The binder covered a strand edge, a short helix with its flanking loops, and part of the N-terminal stretch of its target, a bacterial toxin 43 domain-containing protein from Pseudomonadota. All structures and binding outcomes here were predictions from modelled complexes, not measurements.

Target: MNAGTSSTKALENFSPKRGSVEYIFDPNTSTLIVGNGRWTHSPLAASIKADTGSVVGGMFSRGSNGAMSTNEASGHFWRNWTPEVRQQFNQMMRSRGFDHLHHEGM

Starting binder: QSLNPDVYLRNSKGTHNEFIFRDKDDGSALIIFFEPDDKGDILDFLDSLDVPEDDDDDEELKELREFLKEAKKEAKELIKEYEKQ

Co-folded model of the target and the binder:
């Protein structure tokens, strides 16, 4: 049953080697990419053909207590965050079981 | 060396589809969540997932393109195996 392994388990156990990694969220499609530390926000957004005028992003990290954290630190996309997009992002993450996520808005 | 992804596909909690493209070498993951689409299917989403070649591409874009190329290949093989069963 390799195809069907829980995605929440993979992200739940994910600990970035570089302290934090880039992520991209496209509110138009509710598509989320959490990177592996090798790629920055623009390439990740390009890979899903996200509209640069609406796509958001930031950094994902995991604290020493296991808590997952995101922020809105993206040089290209920080201005695209709105309260509505923030709410959509938080709701999407909760629906996937990430109840311990701390999201820091800017 | 980081071009050897593990691929997982599932509908997480019955409301979202997702791919998990794990880097086998360091365990990091590129995780893609997307909404169901009544017009599309998983293969259509995979075809849309692409970084087009450009003469001006830097090394970062080239790396991502190659990673996605391998991840999409593995994902398509997984789907073909499912359809045979």
């Amino acid at each position: 049953m390799n195809a069907g392994t829980s995605s929440t388990k993979a992200l739940e156990n994910f600990s970035p080697k570089r302290g934090s990694v880039e992520y991209i969220f496209d509110p138009n499609t509710s598509t989320l990419i959490v990177g592996n530390g090798r790629w920055t926000h623009s390439p990740l957004a390009a890979s899903i053909k996200a509209d640069t005028g609406s796509v958001v992003g930031g950094m994902f990290s995991r604290g020493s207590n296991g808590a997952m954290s995101t922020n809105e630190a993206s040089g290209h996309f920080w201005r695209n965050w709105t309260p509505e997009v923030r709410q959509q992002f938080n709701q999407m993450m909760r629906s996937r079981g990430f109840d311990h996520l701390h999201h820091e808005g800017m | 060396q980081s071009l050897n992804p593990d691929v997982y596909l599932r509908n997480s909690k019955g409301t979202h589809n997702e791919f998990i493209f794990r880097d086998k070498d360091d365990g990091s993951a590129l995780i893609i969540f997307f909404e169901p689409d009544d017009k599309g299917d998983i293969l259509d989403f995979l075809d849309s997932l692409d970084v087009p070649e450009d003469d001006d591409d830097d090394e970062e874009l080239k790396e991502l393109r190659e990673f996605l190329k391998e991840a999409k290949k593995e994902a398509k093989e997984l789907i073909k195996e499912y359809e045979k069963q």

The binder's third strand paired with target L32 and V34, while its second helix lay across target W39, T40 and P43. Each candidate added mutations to the baseline, the best binder up to that point.

The first candidate combined F33D and L78A. Binder F33 had rested against target L32, R96 and F98, and L78 against target A3. Predicted affinity rose, and this became the baseline. D33 kept the backbone pairing with target L32 and formed a salt bridge to R96, while A78 only grazed target M1. Charge complementarity may have helped, though neither mutation was tested alone.

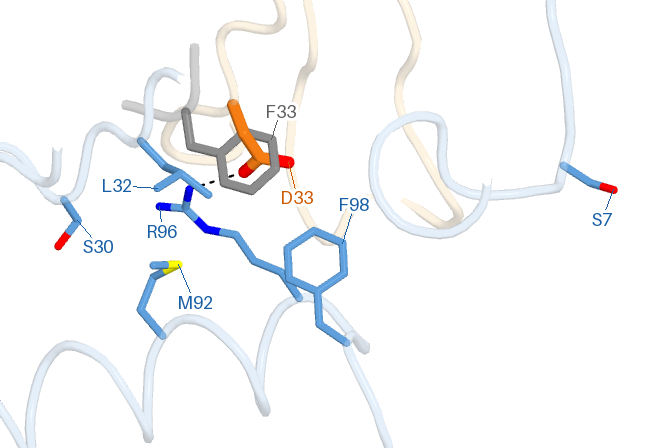
F33D near target L32, R96 and F98, with the old side chain gray, the new one orange and target residues blue. Dashes in these pictures mark polar contacts in a single prediction; only those that persist from model to model count as bonds in the text.

Next came E35Y and E63V. Binder E35 had contacted target S30 and formed a salt bridge with R96; E63 had brushed target R38 and W39. Predicted binding was far weaker, with no reliable pose. Removing acids beside target arginines may have contributed, but the cause remained uncertain.

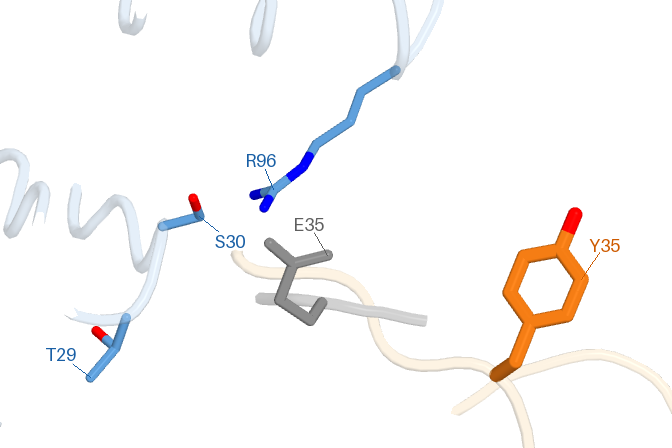
E35Y overlaid on the earlier pose, near target T29, S30 and R96.

D50G changed a binder loop residue whose backbone hydrogen-bonded to target S47. The modelled interaction got stronger, and the mutation was kept. That bond persisted, and neighbouring binder S48 and P52 reached target K49. Glycine's flexibility probably let the loop settle against the end of the target helix.

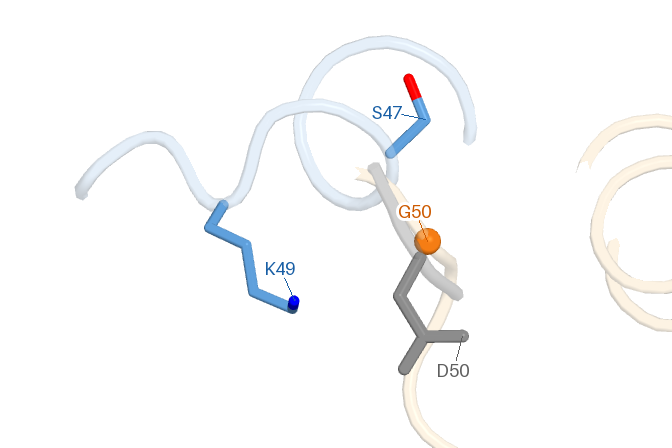
D50G beside target S47 and K49.

A29F enlarged a third-strand residue that had skimmed target F14 and V34 to N36. Predicted affinity held steady, so the baseline stayed. F29 leaned on target F14 and paired with the N36 backbone, but binder D23 lost its salt bridge to target R38, perhaps cancelling the gain.

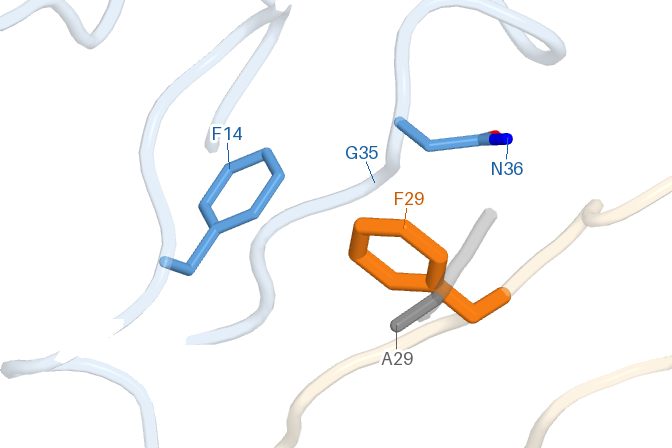
A29F near target F14, G35 and N36.

N11L, H16I and D33L followed. Binder N11 had grazed target A3, H16 had lain against target R96, and D33 had engaged R96 and L32. The set was predicted to diminish binding. The pose shifted: L33 paired with target V34 and N36, while L11 and I16 had no lasting contacts. Losing the aspartate may have loosened the strand's register.

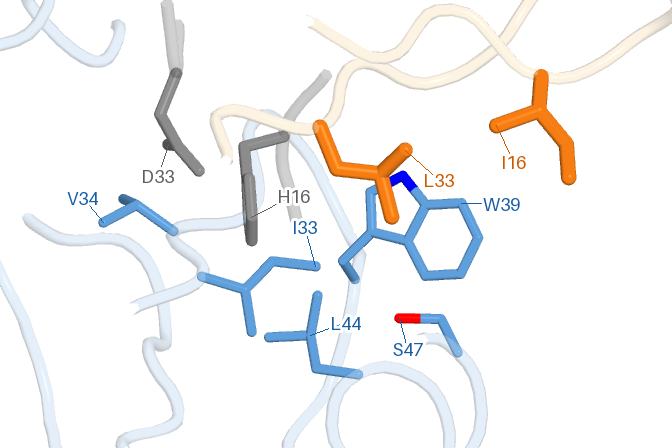
D33L and H16I, with the old binder overlaid on the new pose, near target I33, V34 and W39.

Another candidate carried D23I, F34S and F67R. Binder D23 had formed the salt bridge to target R38, F34 had brushed target S30, T31 and R96, and F67 had covered target W39. Predicted affinity fell sharply, and no dependable complex emerged. Making both phenylalanines polar could have disturbed the fold as well as the interface.

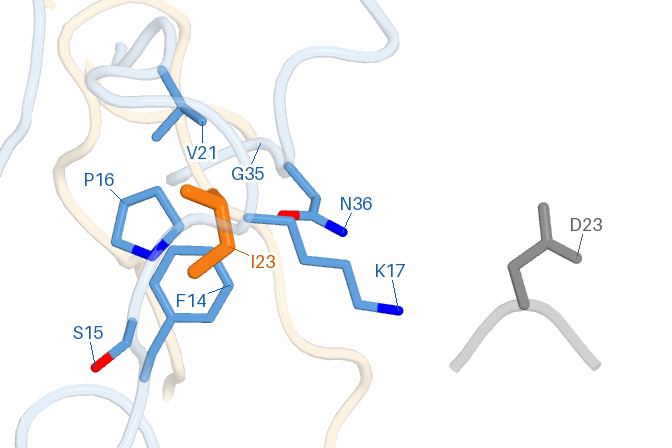
D23I overlaid on the earlier pose, near target F14, K17 and N36.

H16L, S48N and L61F altered binder residues that met target R96, K49 and P43, respectively. Predicted binding was stronger, and all three were carried forward. L16 and N48 kept those partners, F61 spread across target S42 and P43, and binder L64 reached target L44. A ring stacked against proline was a plausible benefit, though not an isolated one.

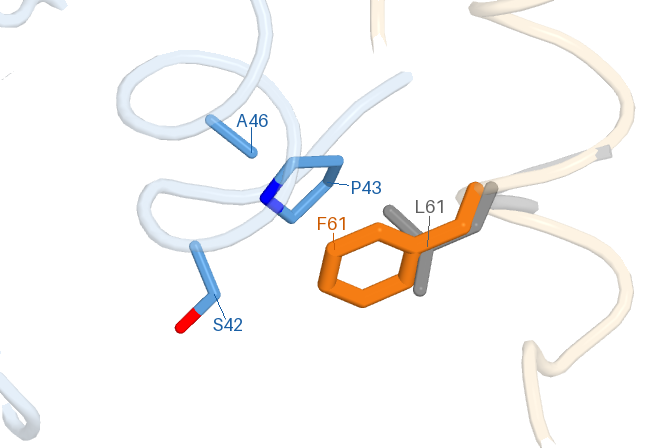
L61F near target S42, P43 and A46.

P36A, D37P and K39I lay in the binder's loop and first helix after the third strand, where none had lasting target contact. The modelled interaction got stronger, making this the baseline. The new residues also stayed off the target, although binder L49 gained contact with target S47. The contacts did not explain the gain; local backbone geometry might.

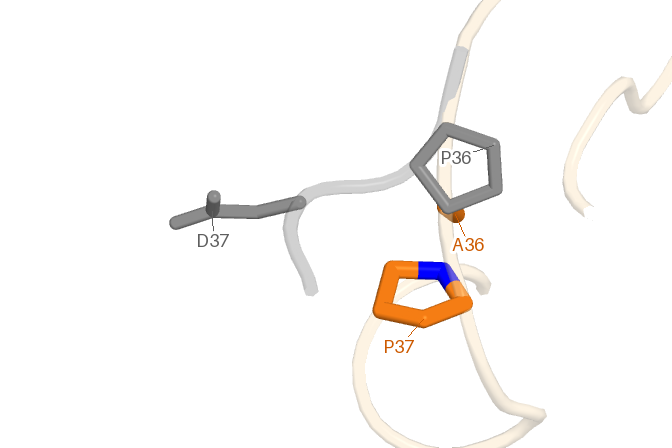
P36A and D37P, with no target residue close enough to draw.

D26E, L49F and F67Y each enlarged a binder side chain. D26 had hydrogen-bonded to target K17, L49 had touched target S47, and F67 target W39. Predicted affinity fell. Those contacts survived, and F49 even added target I48, leaving the decline unexplained.

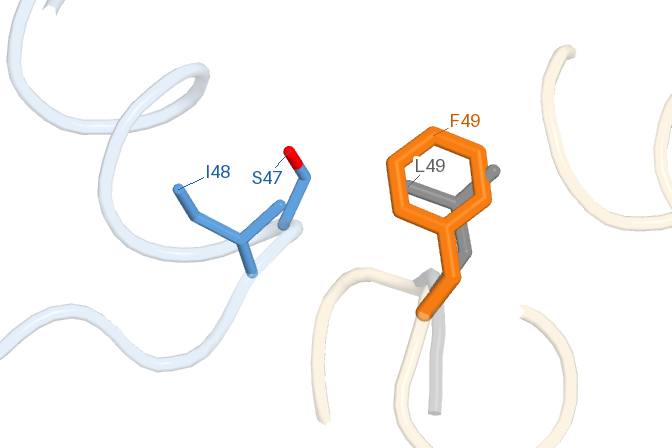
L49F beside target S47 and I48.

N11R, F61Y and Y82L came next. Binder N11 had no stable partner, F61 covered target S42 and P43, and Y82 lay against target A3 and G4. Predicted binding was essentially unchanged, and the baseline stood. Y61 preserved the ring's contacts, R11 grazed target G4, and L82 lost contact, suggesting that the target's N-terminus contributed little.

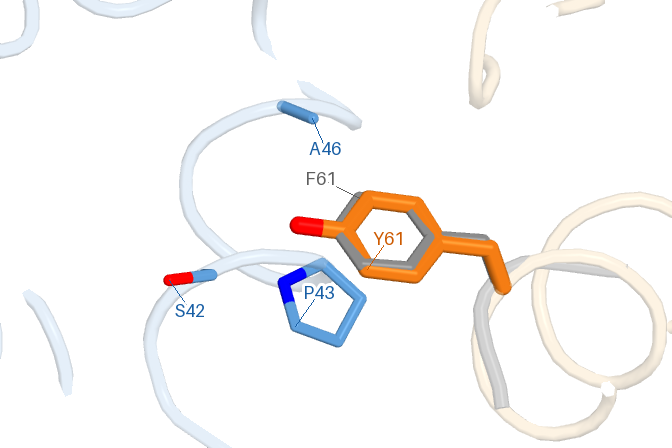
F61Y near target S42, P43 and A46.

With V7F, L49Q and P52L, the binder residues replaced had touched target A3, S47, and A46 with K49, respectively. The modelled interaction got much weaker. F7 added backbone pairing with target N2, but Q49 moved to target I48, L52 lost contact, and binder G50 released target K49. Disruption of the loop around G50 was a likely cause.

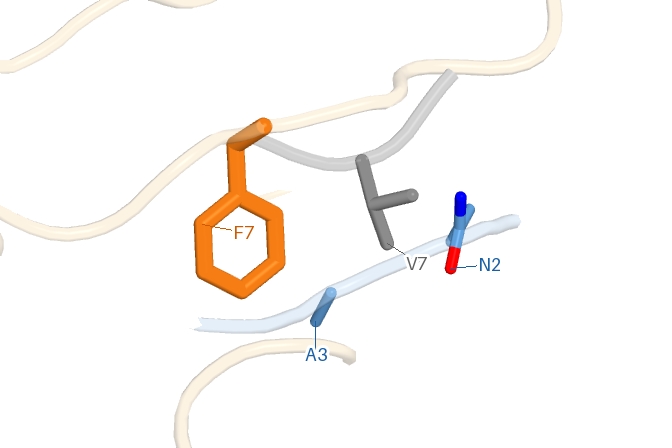
V7F, with the old binder overlaid on the new pose, near target N2 and A3.

A29V and E74L replaced binder A29, then resting on target F14, and E74, which had no persistent contact. Predicted affinity stayed level, and neither was kept. V29 added backbone pairing with target N36, while L74 remained off the target. Again, extra contact at position 29 brought no evident benefit.

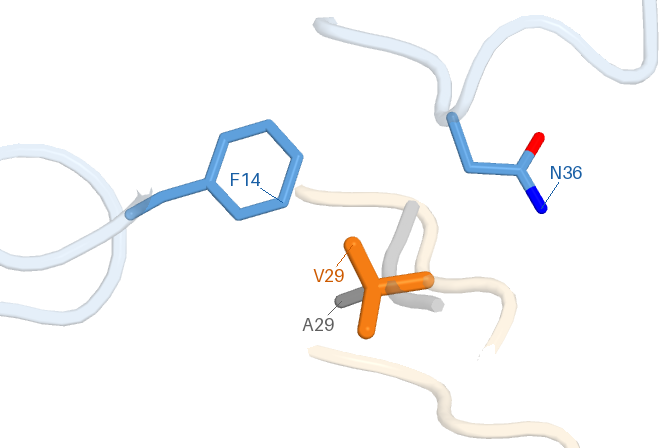
A29V near target F14 and N36.

R22K, F34E and F45R were tried together. Binder R22 had no regular partner, while F34 and F45 both sat against target T31. The combination was predicted to diminish binding severely, and no pose could be trusted. Charges at two probably sheltered aromatic positions may have destabilized the binder.

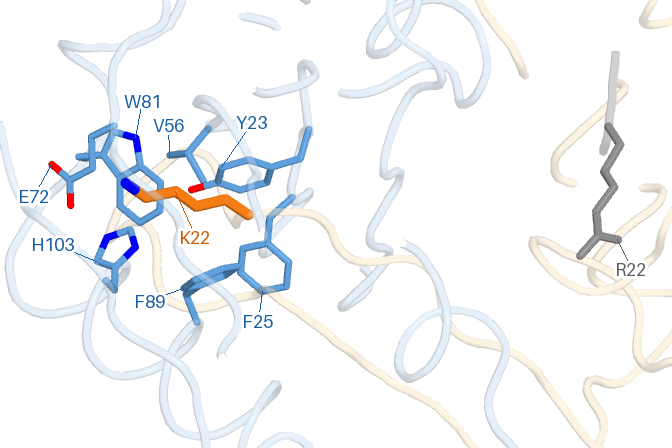
R22K overlaid on the earlier pose, near target Y23, F25 and W81.

I32V, F34L and E60L followed. Binder I32 had touched target I33, and F34 target T31; E60 had lain along target W39, T40 and P43, hydrogen-bonding to the side chain and backbone of T40. Predicted binding was weaker. V32 kept its partner, but L34 only skimmed the target and L60 lost the T40 hydrogen bonds. Either loss could have mattered.

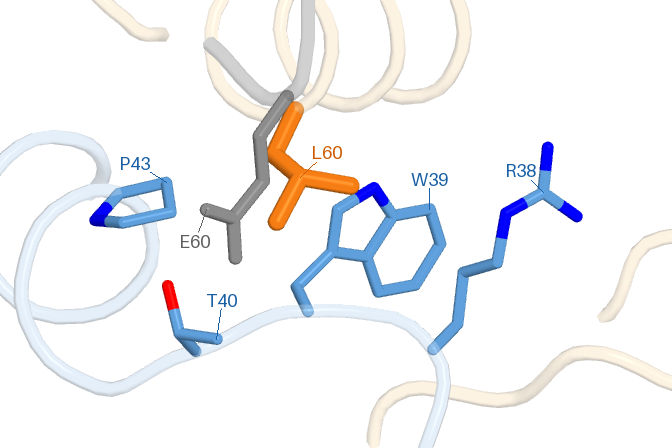
E60L near target R38, W39, T40 and P43.

A29L, E35F and L64V changed binder residues that contacted target F14, R96, and W39, P43 and L44, respectively. The modelled interaction was about as strong as before, so the baseline remained. L29 added target K9, V64 lost target L44, and F35 lay against target S30. Binder D33 took over the salt bridge to R96, possibly compensating for E35.

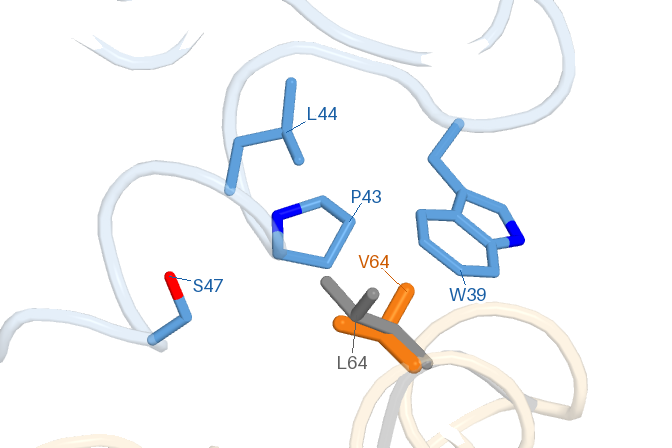
L64V near target W39, P43 and L44.

A29Y, E60D and L64V revisited the binder's contacts with target F14, T40 and the W39 to L44 patch. Predicted affinity neither rose nor fell, and the mutations were dropped. Y29 stayed on target F14, and V64 again lost L44. Unlike leucine, D60 preserved the hydrogen bonds to target T40, suggesting that the carboxylate mattered more than its reach.

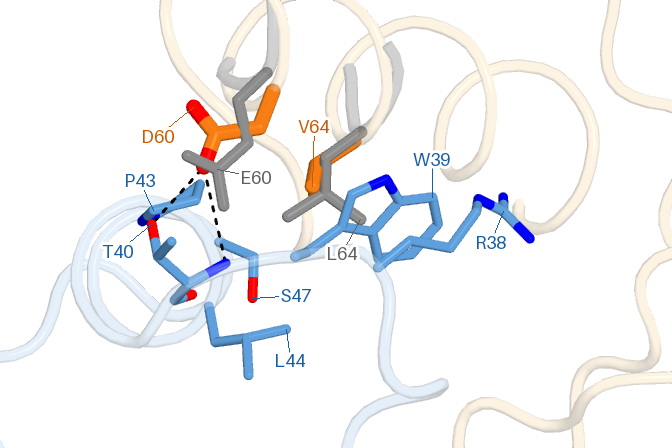
E60D and L64V near target W39, T40, P43 and L44.

The best design carried H16L, F33D, P36A, D37P, K39I, S48N, D50G, L61F and L78A. Its modelled interface was confident, and its predicted binding was far stronger than at the start.

Final binder: QSLNPDVYLRNSKGTLNEFIFRDKDDGSALIIDFEAPDIGDILDFLDNLGVPEDDDDDEEFKELREFLKEAKKEAKEAIKEYEKQ

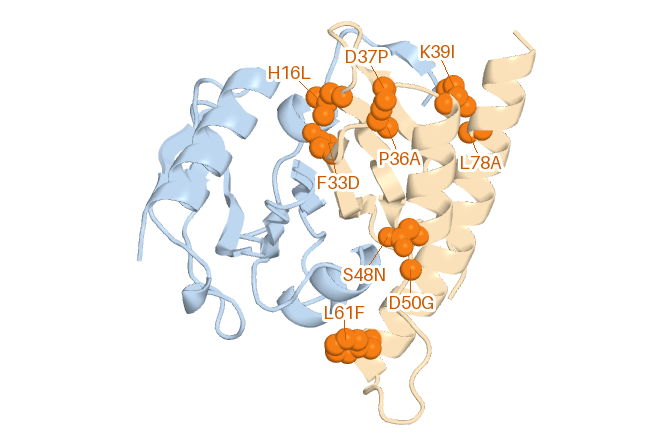
The final complex, with the target pale blue, the binder pale orange and the changed side chains as orange spheres.

The predictions favored a binder strand paired with target L32 and V34, with hydrophobic residues at binder positions 30 to 32 against target L11, F14 and I33. They also favored acids near the target's arginines: binder D23 and E63 by R38, and D33 or E35 by R96, although only E35 held that bridge in the final model. On the binder's second helix, they favored a carboxylate at 60 for target T40, an aromatic ring at 61 over target P43, and nonpolar residues at 64 and 67 against target W39. Glycine at binder position 50, the only mutation to raise predicted affinity alone, suited the loop beside target S47 and K49.

Extra bulk at binder position 29 offered no predicted gain. The predictions argued against polar or charged replacements for binder F34, F45 and F67, against leucine at 33 or 60, and against replacing L49 or P52, though each warning came from mutations tested in combination.